# Fitting a helical minibinder to a bacterial immunity protein

An aspartate sits among the nonpolar side chains of a largely helical surface on immunity protein 49, from a Pseudonocardia polymorphic toxin system. This surface is the target of a 68-residue minibinder, which meets it with two helices and the loop between them. All structures and binding effects described here are computed, not observed.

Target sequence: MARSTPAGQGDGGIEQAYGLVAETLSGAVRETIEQNDPQPARDAVRRVTAVDDRVPSGDEPPPGWSLAFLVLADWFDVARTRLADHPDRTDRALDWIEEHLGRRYRSRASYTIAPLTSIEKARETSHYVEALGNDFLASMVWAAAAVTDLYPDETGGKDWLRRESDAAR

Starting binder: SRKEELLDTLFFNYDIVRKVLSKNPGNPPDLQRFAKRIFSRRVKDVLGLDDDDDFDFDELYDEWKRRR

Predicted complex (target, then binder):
Amino acid sequence: MARSTPAGQGDGGIEQAYGLVAETLSGAVRETIEQNDPQPARDAVRRVTAVDDRVPSGDEPPPGWSLAFLVLADWFDVARTRLADHPDRTDRALDWIEEHLGRRYRSRASYTIAPLTSIEKARETSHYVEALGNDFLASMVWAAAAVTDLYPDETGGKDWLRRESDAAR
Amino acid sequence: SRKEELLDTLFFNYDIVRKVLSKNPGNPPDLQRFAKRIFSRRVKDVLGLDDDDDFDFDELYDEWKRRR
Repeated sequence: MARSTPAGQGDGGIEQAYGLVAETLSGAVRETIEQNDPQPARDAVRRVTAVDDRVPSGDEPPPGWSLAFLVLADWFDVARTRLADHPDRTDRALDWIEEHLGRRYRSRASYTIAPLTSIEKARETSHYVEALGNDFLASMVWAAAAVTDLYPDETGGKDWLRRESDAAR
Repeated sequence: SRKEELLDTLFFNYDIVRKVLSKNPGNPPDLQRFAKRIFSRRVKDVLGLDDDDDFDFDELYDEWKRRR
């Protein structure tokens, strides 16, 4: 439309960037399940976090790391709600990660998933973010992959992260 | 009630998200507002409100904080 339309509709830019991040991470969830490989999640996180991490101006997207965290945190809330009848979901997800990706990745994921399921661990979340860096987000993707594969009826399949992120907007 | 349990879970997660996002000083000022919009949508779903309906998210969140 017209050049006079304010470029400073920040919600439009944030919303568009959020959707792109959700699409990228959804692809990583699918690839993790299909390949039994921790690397697709790491690659996707690197792609989304390669965006400038400075405070964006009006037309520039916000830091990709923060958008990815928001996508995944919202997803964990949906998952926790839909899987309320499965109290062992966190332990099963960690077992899945160990079996399909390896013990090292189970260990990393246990620090990430616990803050979203435990008040005591939630108080330590910022410490874990600093300690794990980009593997903090990658482990959330691994957990999303595990839950999606373990609970296909409740989630609706490998694309549900993108689908639910679209619904939230 | 079930609605209270679902809201408790949502506000618990929102509280985590708010704190994690605040630790990154590079975040734009309106990211917290965007995150609140995301969680407001989820709260509306729990309350059975339509997209056009309005509610006071901050009031419910503050009440949640006082009760825990």

Each mutant carries several swaps in the binder and is compared with the reference, the best design so far.

## The two helical faces

The first mutant combines N27V, F34V and R41E. In the starting binder, loop residue N27 hydrogen-bonds to target S66; on helix 2, F34 rests against target I14, E15, Y18 and L70, and R41 against A168. The swaps are predicted to impair binding severely. No reliable pose emerges, so loss of the aromatic ring is only one possible cause.

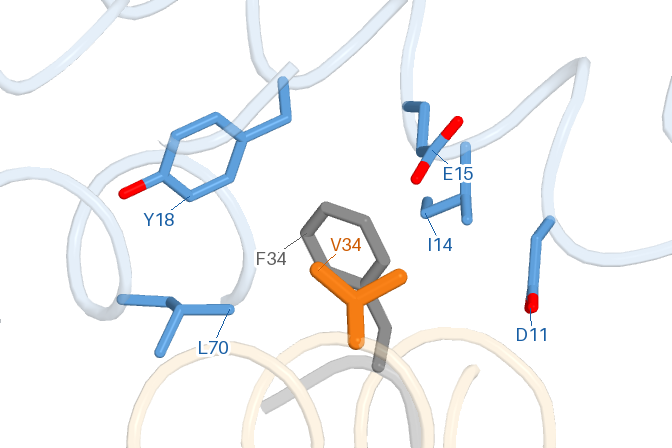
F34V near target I14, E15, Y18 and L70, with the old side chain gray, the new one orange and target residues blue. These views use one predicted model apiece and draw its polar contacts as dashes; the text follows the consensus of the predictions, so the two can differ.

Next come L10F and R42S. L10, on helix 1, lies against target D77, while R42, on helix 2, forms salt bridges with target D74 and E164. Predicted binding is again greatly impaired. F10 still meets D77, but S42 only grazes D74, which points to the lost charge pairing.

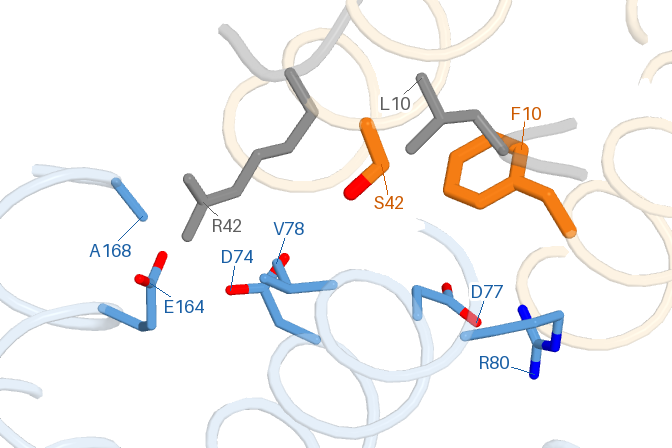
R42S and L10F with target D74, D77, R80 and E164.

V20L, L31Q and R42Y alter a valine lying on target W65 and F69, a leucine at the fringe of the interface, and the same arginine. Together they are predicted to impair binding sharply. The binder cannot be placed with confidence; tyrosine's lack of positive charge may contribute.

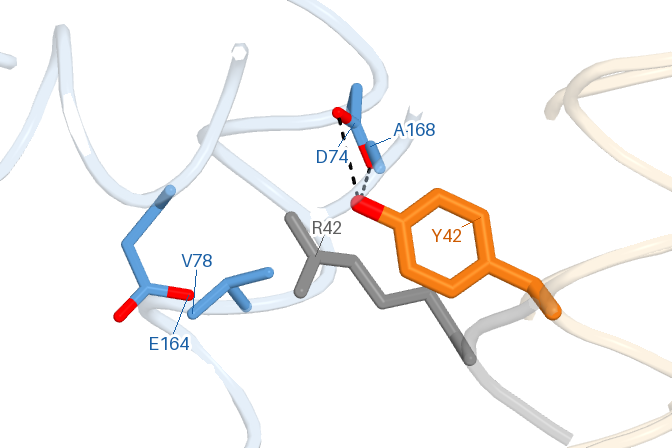
R42Y beside target D74, V78, E164 and A168.

Another mutant carries V17Y, D30L and R41I. V17 touches target F69, D30 sits near the like-charged target D11, and R41 meets target A168. A large impairment of binding is predicted. Tyrosine may crowd the helix 1 face, but there is no dependable pose to check.

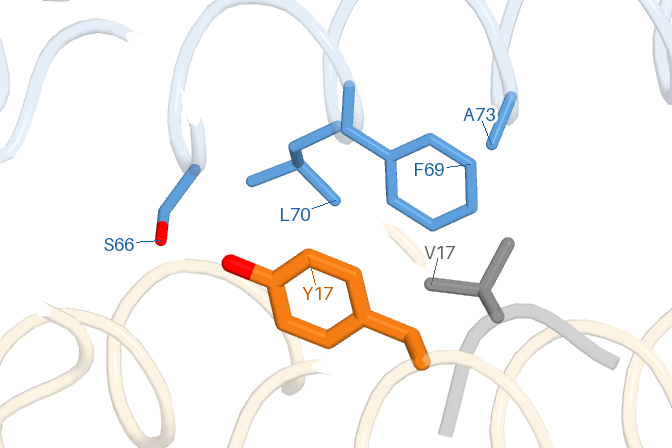
V17Y among target S66, F69, L70 and A73.

N27Q, D30I and R42K change the binder's partners for target S66, D11 and the D74/E164 pair, respectively. This set is predicted to impair binding heavily. I30 gains packing on target G10, D11 and I14, and K42 pairs with D74, D77 and E164, but Q27 loses the hydrogen bond. That loss, or lysine's failure to reproduce arginine's bond to the E164 backbone, may be responsible.

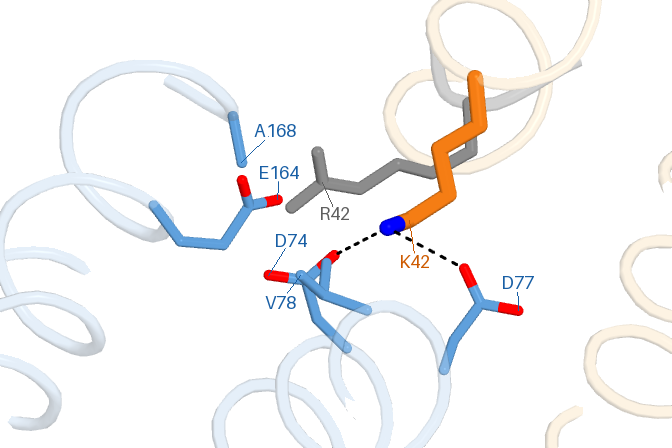
R42K with target D74, D77 and E164.

V17I, N27D and F34D revisit the contacts with target F69, S66 and the patch around Y18. Binding is predicted to be strongly impaired, and no trustworthy pose results. Placing aspartate against target I14 and L70 would plausibly be costly, since burying a charge strips away its water.

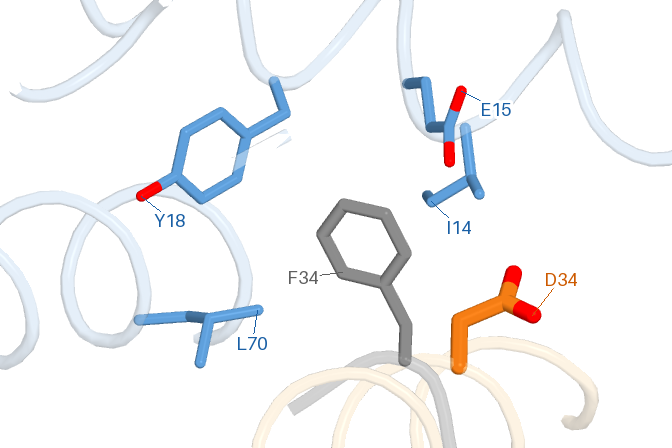
F34D against target I14, E15, Y18 and L70.

In the mutant with I16M, D30E and I38V, the original I16 contacts target L116 and A122, D30 neighbors target D11, and I38 contacts target Y18, D74 and A168. Predicted binding is essentially unchanged, and the reference stays. M16 reaches target F69 and S126 instead, V38 retains only D74, and binder F39 picks up target L70, so gains may offset losses.

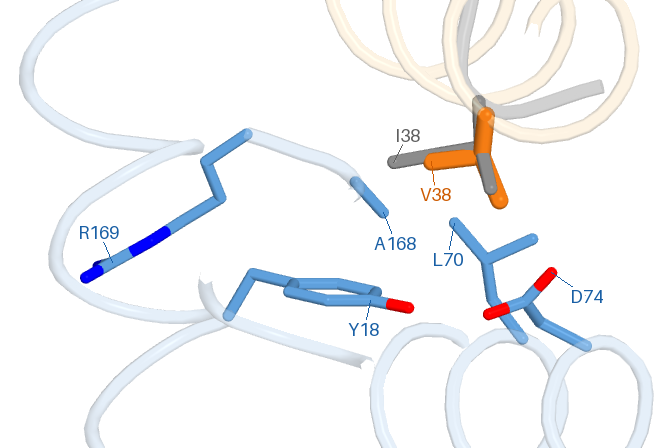
I38V near target Y18, L70, D74 and A168.

N13Y and N27Q replace asparagines that hydrogen-bond to the target's A73 backbone and S66, respectively. The pair is predicted to impair binding greatly. The pose is uncertain, though larger side chains may not fit where a short amide does.

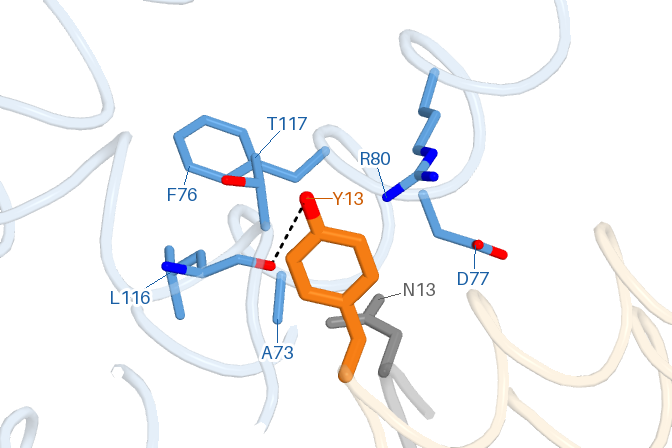
N13Y among target A73, F76, D77 and R80.

## The connecting loop and the rim

T9F changes a helix 1 threonine lying against target R80, and P28K a loop proline resting on target P62 and P63. This mutant is predicted to impair binding. F9 adds contacts with target S118 and I119, but K28 finds no lasting partner, suggesting that the lost proline packing outweighs the gain.

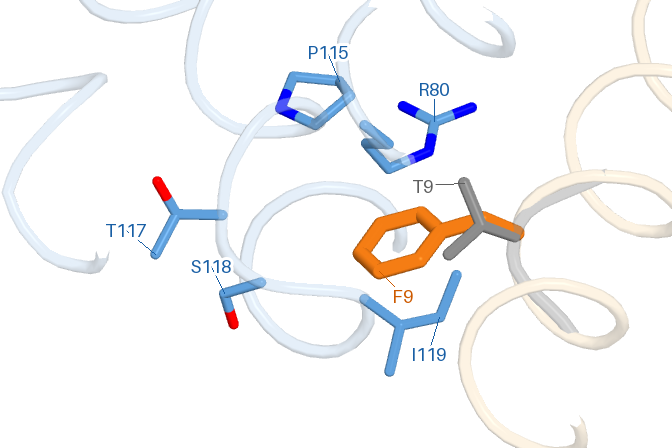
T9F near target R80, S118 and I119, with the old binder laid onto the new pose.

G26A, D30E and R41L alter a loop glycine skimming target P63, the aspartate near target D11, and the arginine on target A168. The combination is predicted to improve binding and becomes the reference. A26 still skims P63, E30 avoids the close approach to D11, and L41 keeps A168. Reduced repulsion, a stiffer loop or a better nonpolar match could each help, although D30E also appeared in the neutral mutant.

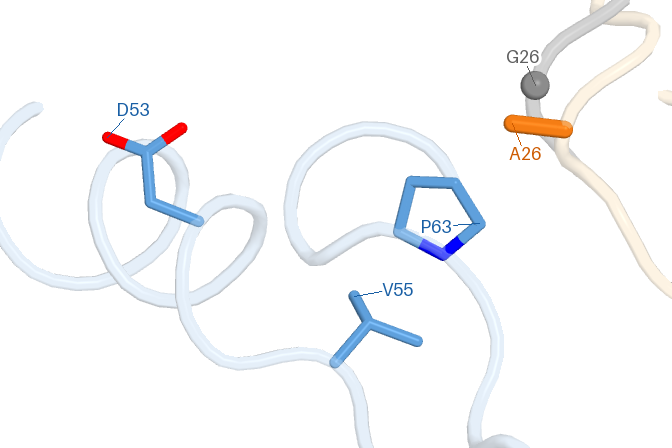
G26A near target D53, V55 and P63.

On this background come L10F, E30F and F34Y, at residues that respectively touch target D77, brush I14 and cover the Y18 patch. They are predicted to impair binding severely. F10 keeps D77 and F30 settles on I14, but Y34 loses target L70. Its hydroxyl may fit poorly, though L10F, seen in an earlier impaired mutant, is also suspect.

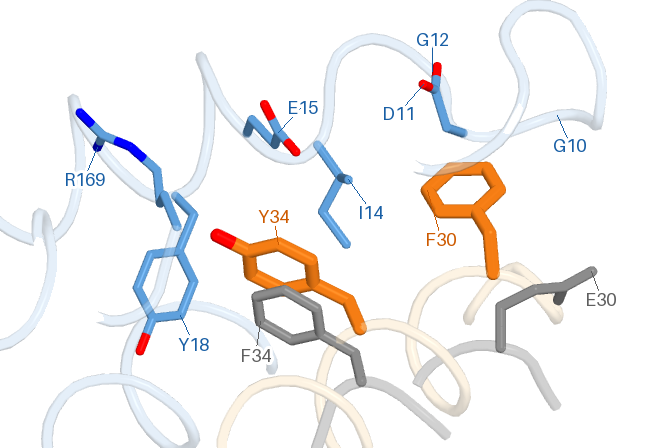
F34Y and E30F with target D11, I14, E15 and Y18.

A26K and N27E put charges in the loop, where A26 grazes target P63 and N27 bonds to target S66. The prediction is a large impairment of binding. K26 only brushes target E60 and E27 holds no stable contact, so the missing hydrogen bond is a likely cause.

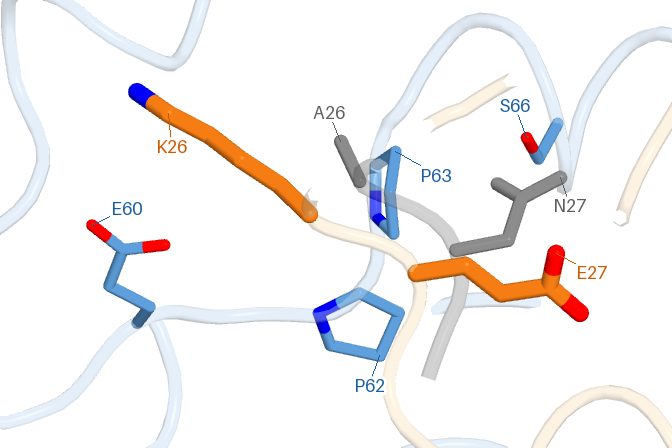
A26K and N27E beside target E60, P62, P63 and S66.

F12H and L21Y both lie on helix 1, where F12 spans target T117, S118, I119 and A122, and L21 meets target S66. These swaps are predicted to impair binding sharply. Y21 adds a bond to the S66 backbone, but H12 retains only I119, and binder P28 leaves target P62. The new bond probably cannot repay the lost packing.

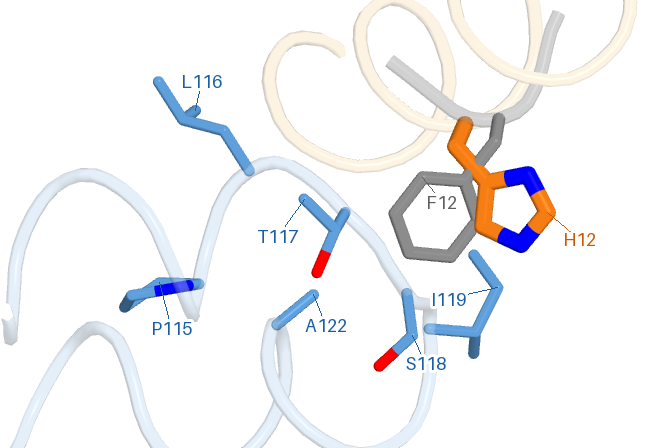
F12H near target T117, S118, I119 and A122.

## Contacts around the target's C-terminus

T9G removes a side chain that now only brushes target R80, while L41F enlarges one resting on target A168. Binding is predicted to improve, and this mutant becomes the reference. F41 covers target A167 as well as A168; binder I38 trades target L70 for A168 and R169, and binder N13 regains packing on target D77. The broad ring plausibly suits the small alanines, but glycine may share the credit.

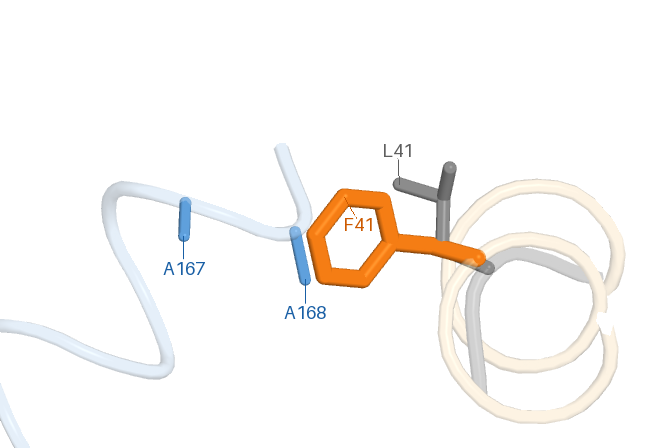
L41F against target A167 and A168.

R37L and R42H replace helix 2 arginines that pair with target E15 and with target D74 and E164. Predicted binding is heavily impaired. L37 has no steady partner and H42 offers just a hydrogen bond to D74, consistent with these acidic patches preferring positive charge.

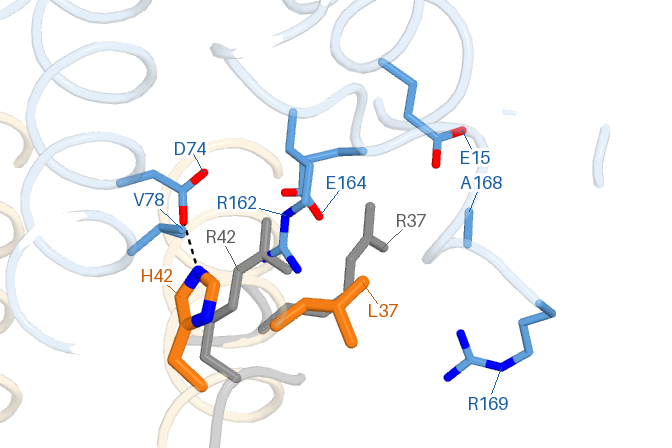
R42H and R37L with target E15, D74 and E164.

N27G, P28E and F41K change the contacts with target S66, P62 and the A167/A168 pair. They are predicted to impair binding greatly. Both loop positions disengage, K41 hardly reaches the alanines, and binder E30 approaches target D11. The damage is probably spread across these sites.

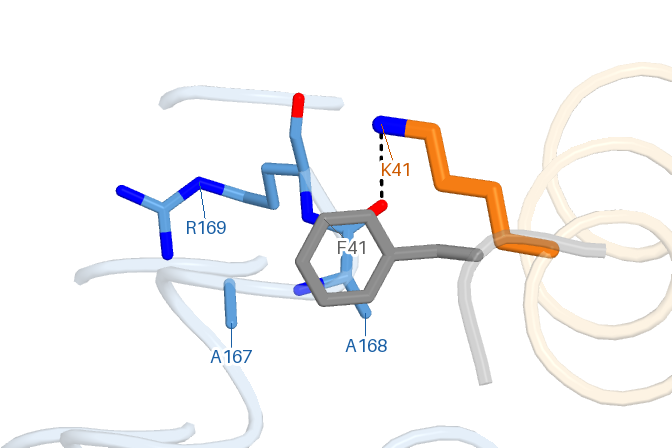
F41K near target A167, A168 and R169.

K23R alters a helix 1 lysine that grazes target S126, and R37Q the arginine paired with target E15. Binding is predicted to stay about the same, so neither is kept. R23 still grazes S126, while Q37 gives up the salt bridge. That bridge thus seems dispensable, pointing to R42H as the larger problem in the earlier R37L mutant.

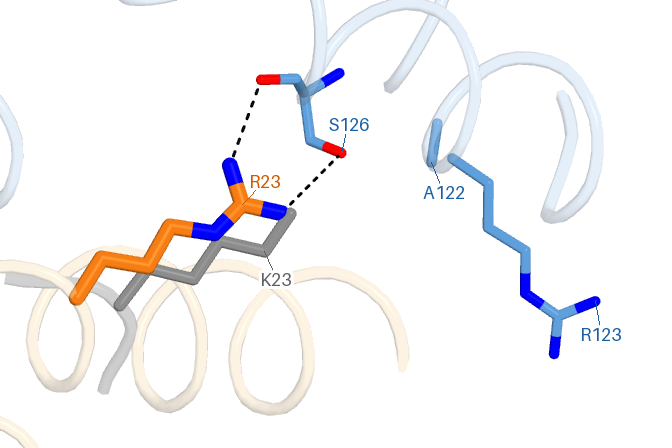
K23R beside target A122, R123 and S126.

## The center of the interface

N13F, N24H and A26M replace an asparagine now hydrogen-bonded to target D77 and two loop residues lightly touching target P63. A severe impairment of binding is predicted. F13 lies against target D77 and P115, H24 meets target W65, and M26 stays peripheral. Covering a carboxylate while removing its hydrogen bond may be the main cost.

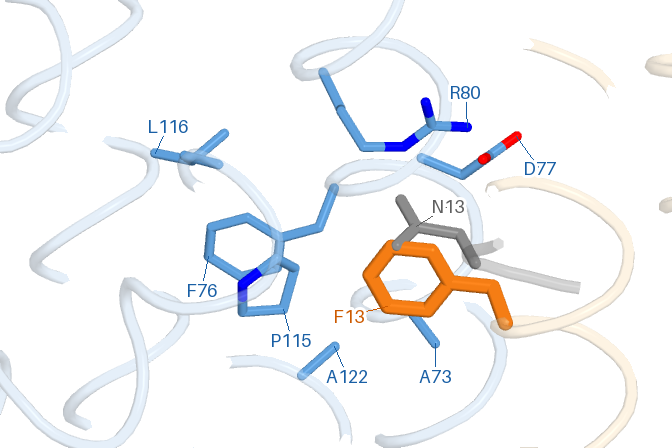
N13F among target A73, D77, R80 and P115.

V20Q and I38H put polar groups where V20 touches target W65 and F69, and I38 touches target Y18, D74, A168 and R169. The mutant is predicted to impair binding strongly. The pose shifts: Q20 keeps only W65, H38 meets target L70 and bonds to D74, and binder R2 loses its salt bridge to target D85. Branched nonpolar residues probably seat the helices better.

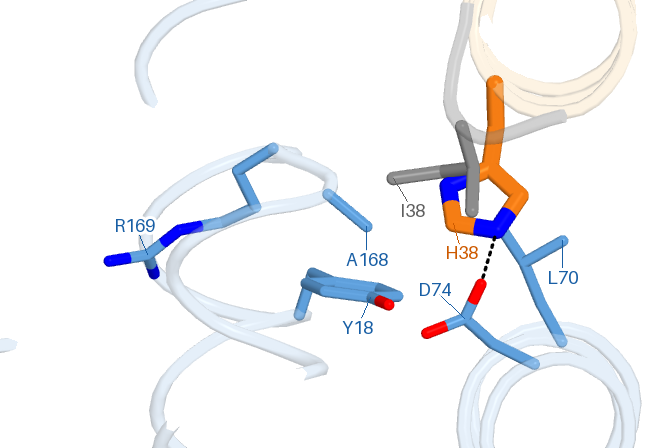
I38H with target Y18, L70, D74 and A168.

## The interface as a whole

The best design carries T9G, G26A, D30E and R41F, the last by way of leucine. Together these are predicted to improve binding greatly over the start, with a confidently modelled interface.

Final binder: SRKEELLDGLFFNYDIVRKVLSKNPANPPELQRFAKRIFSFRVKDVLGLDDDDDFDFDELYDEWKRRR

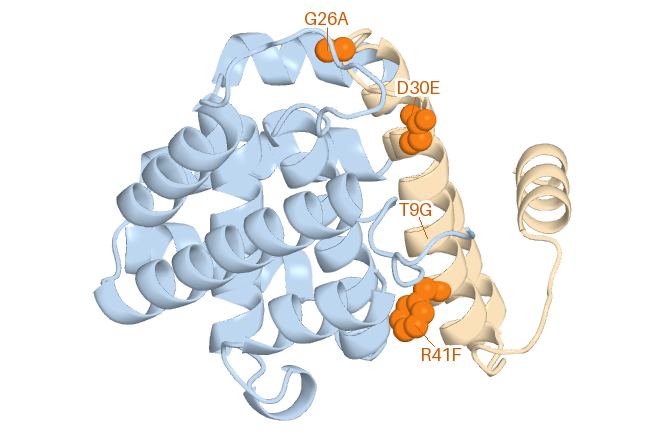
The final complex, with the target pale blue, the binder pale orange and side chains that differ from the start as orange spheres.

Because no swap is tested alone, each positional preference is an inference. On binder helix 2, the predictions favor R42 facing target D74 and E164, F34 on the patch around target Y18, a branched nonpolar residue at 38, and F41 over target A167 and A168. On helix 1, they favor F12 against target I119, N13 bonded to target D77, and compact valines at 17 and 20 against target F69. In the loop, they favor N27 bonded to target S66 and P28 against target P62.

Binder positions 16, 23 and 37 appear more tolerant, and the best design has small residues at 9 and 26 and glutamate at 30. The predictions argue against replacing the binder's R42, even with lysine, exchanging its hydrogen-bonding asparagines, or putting polar side chains at 12, 20 and 34.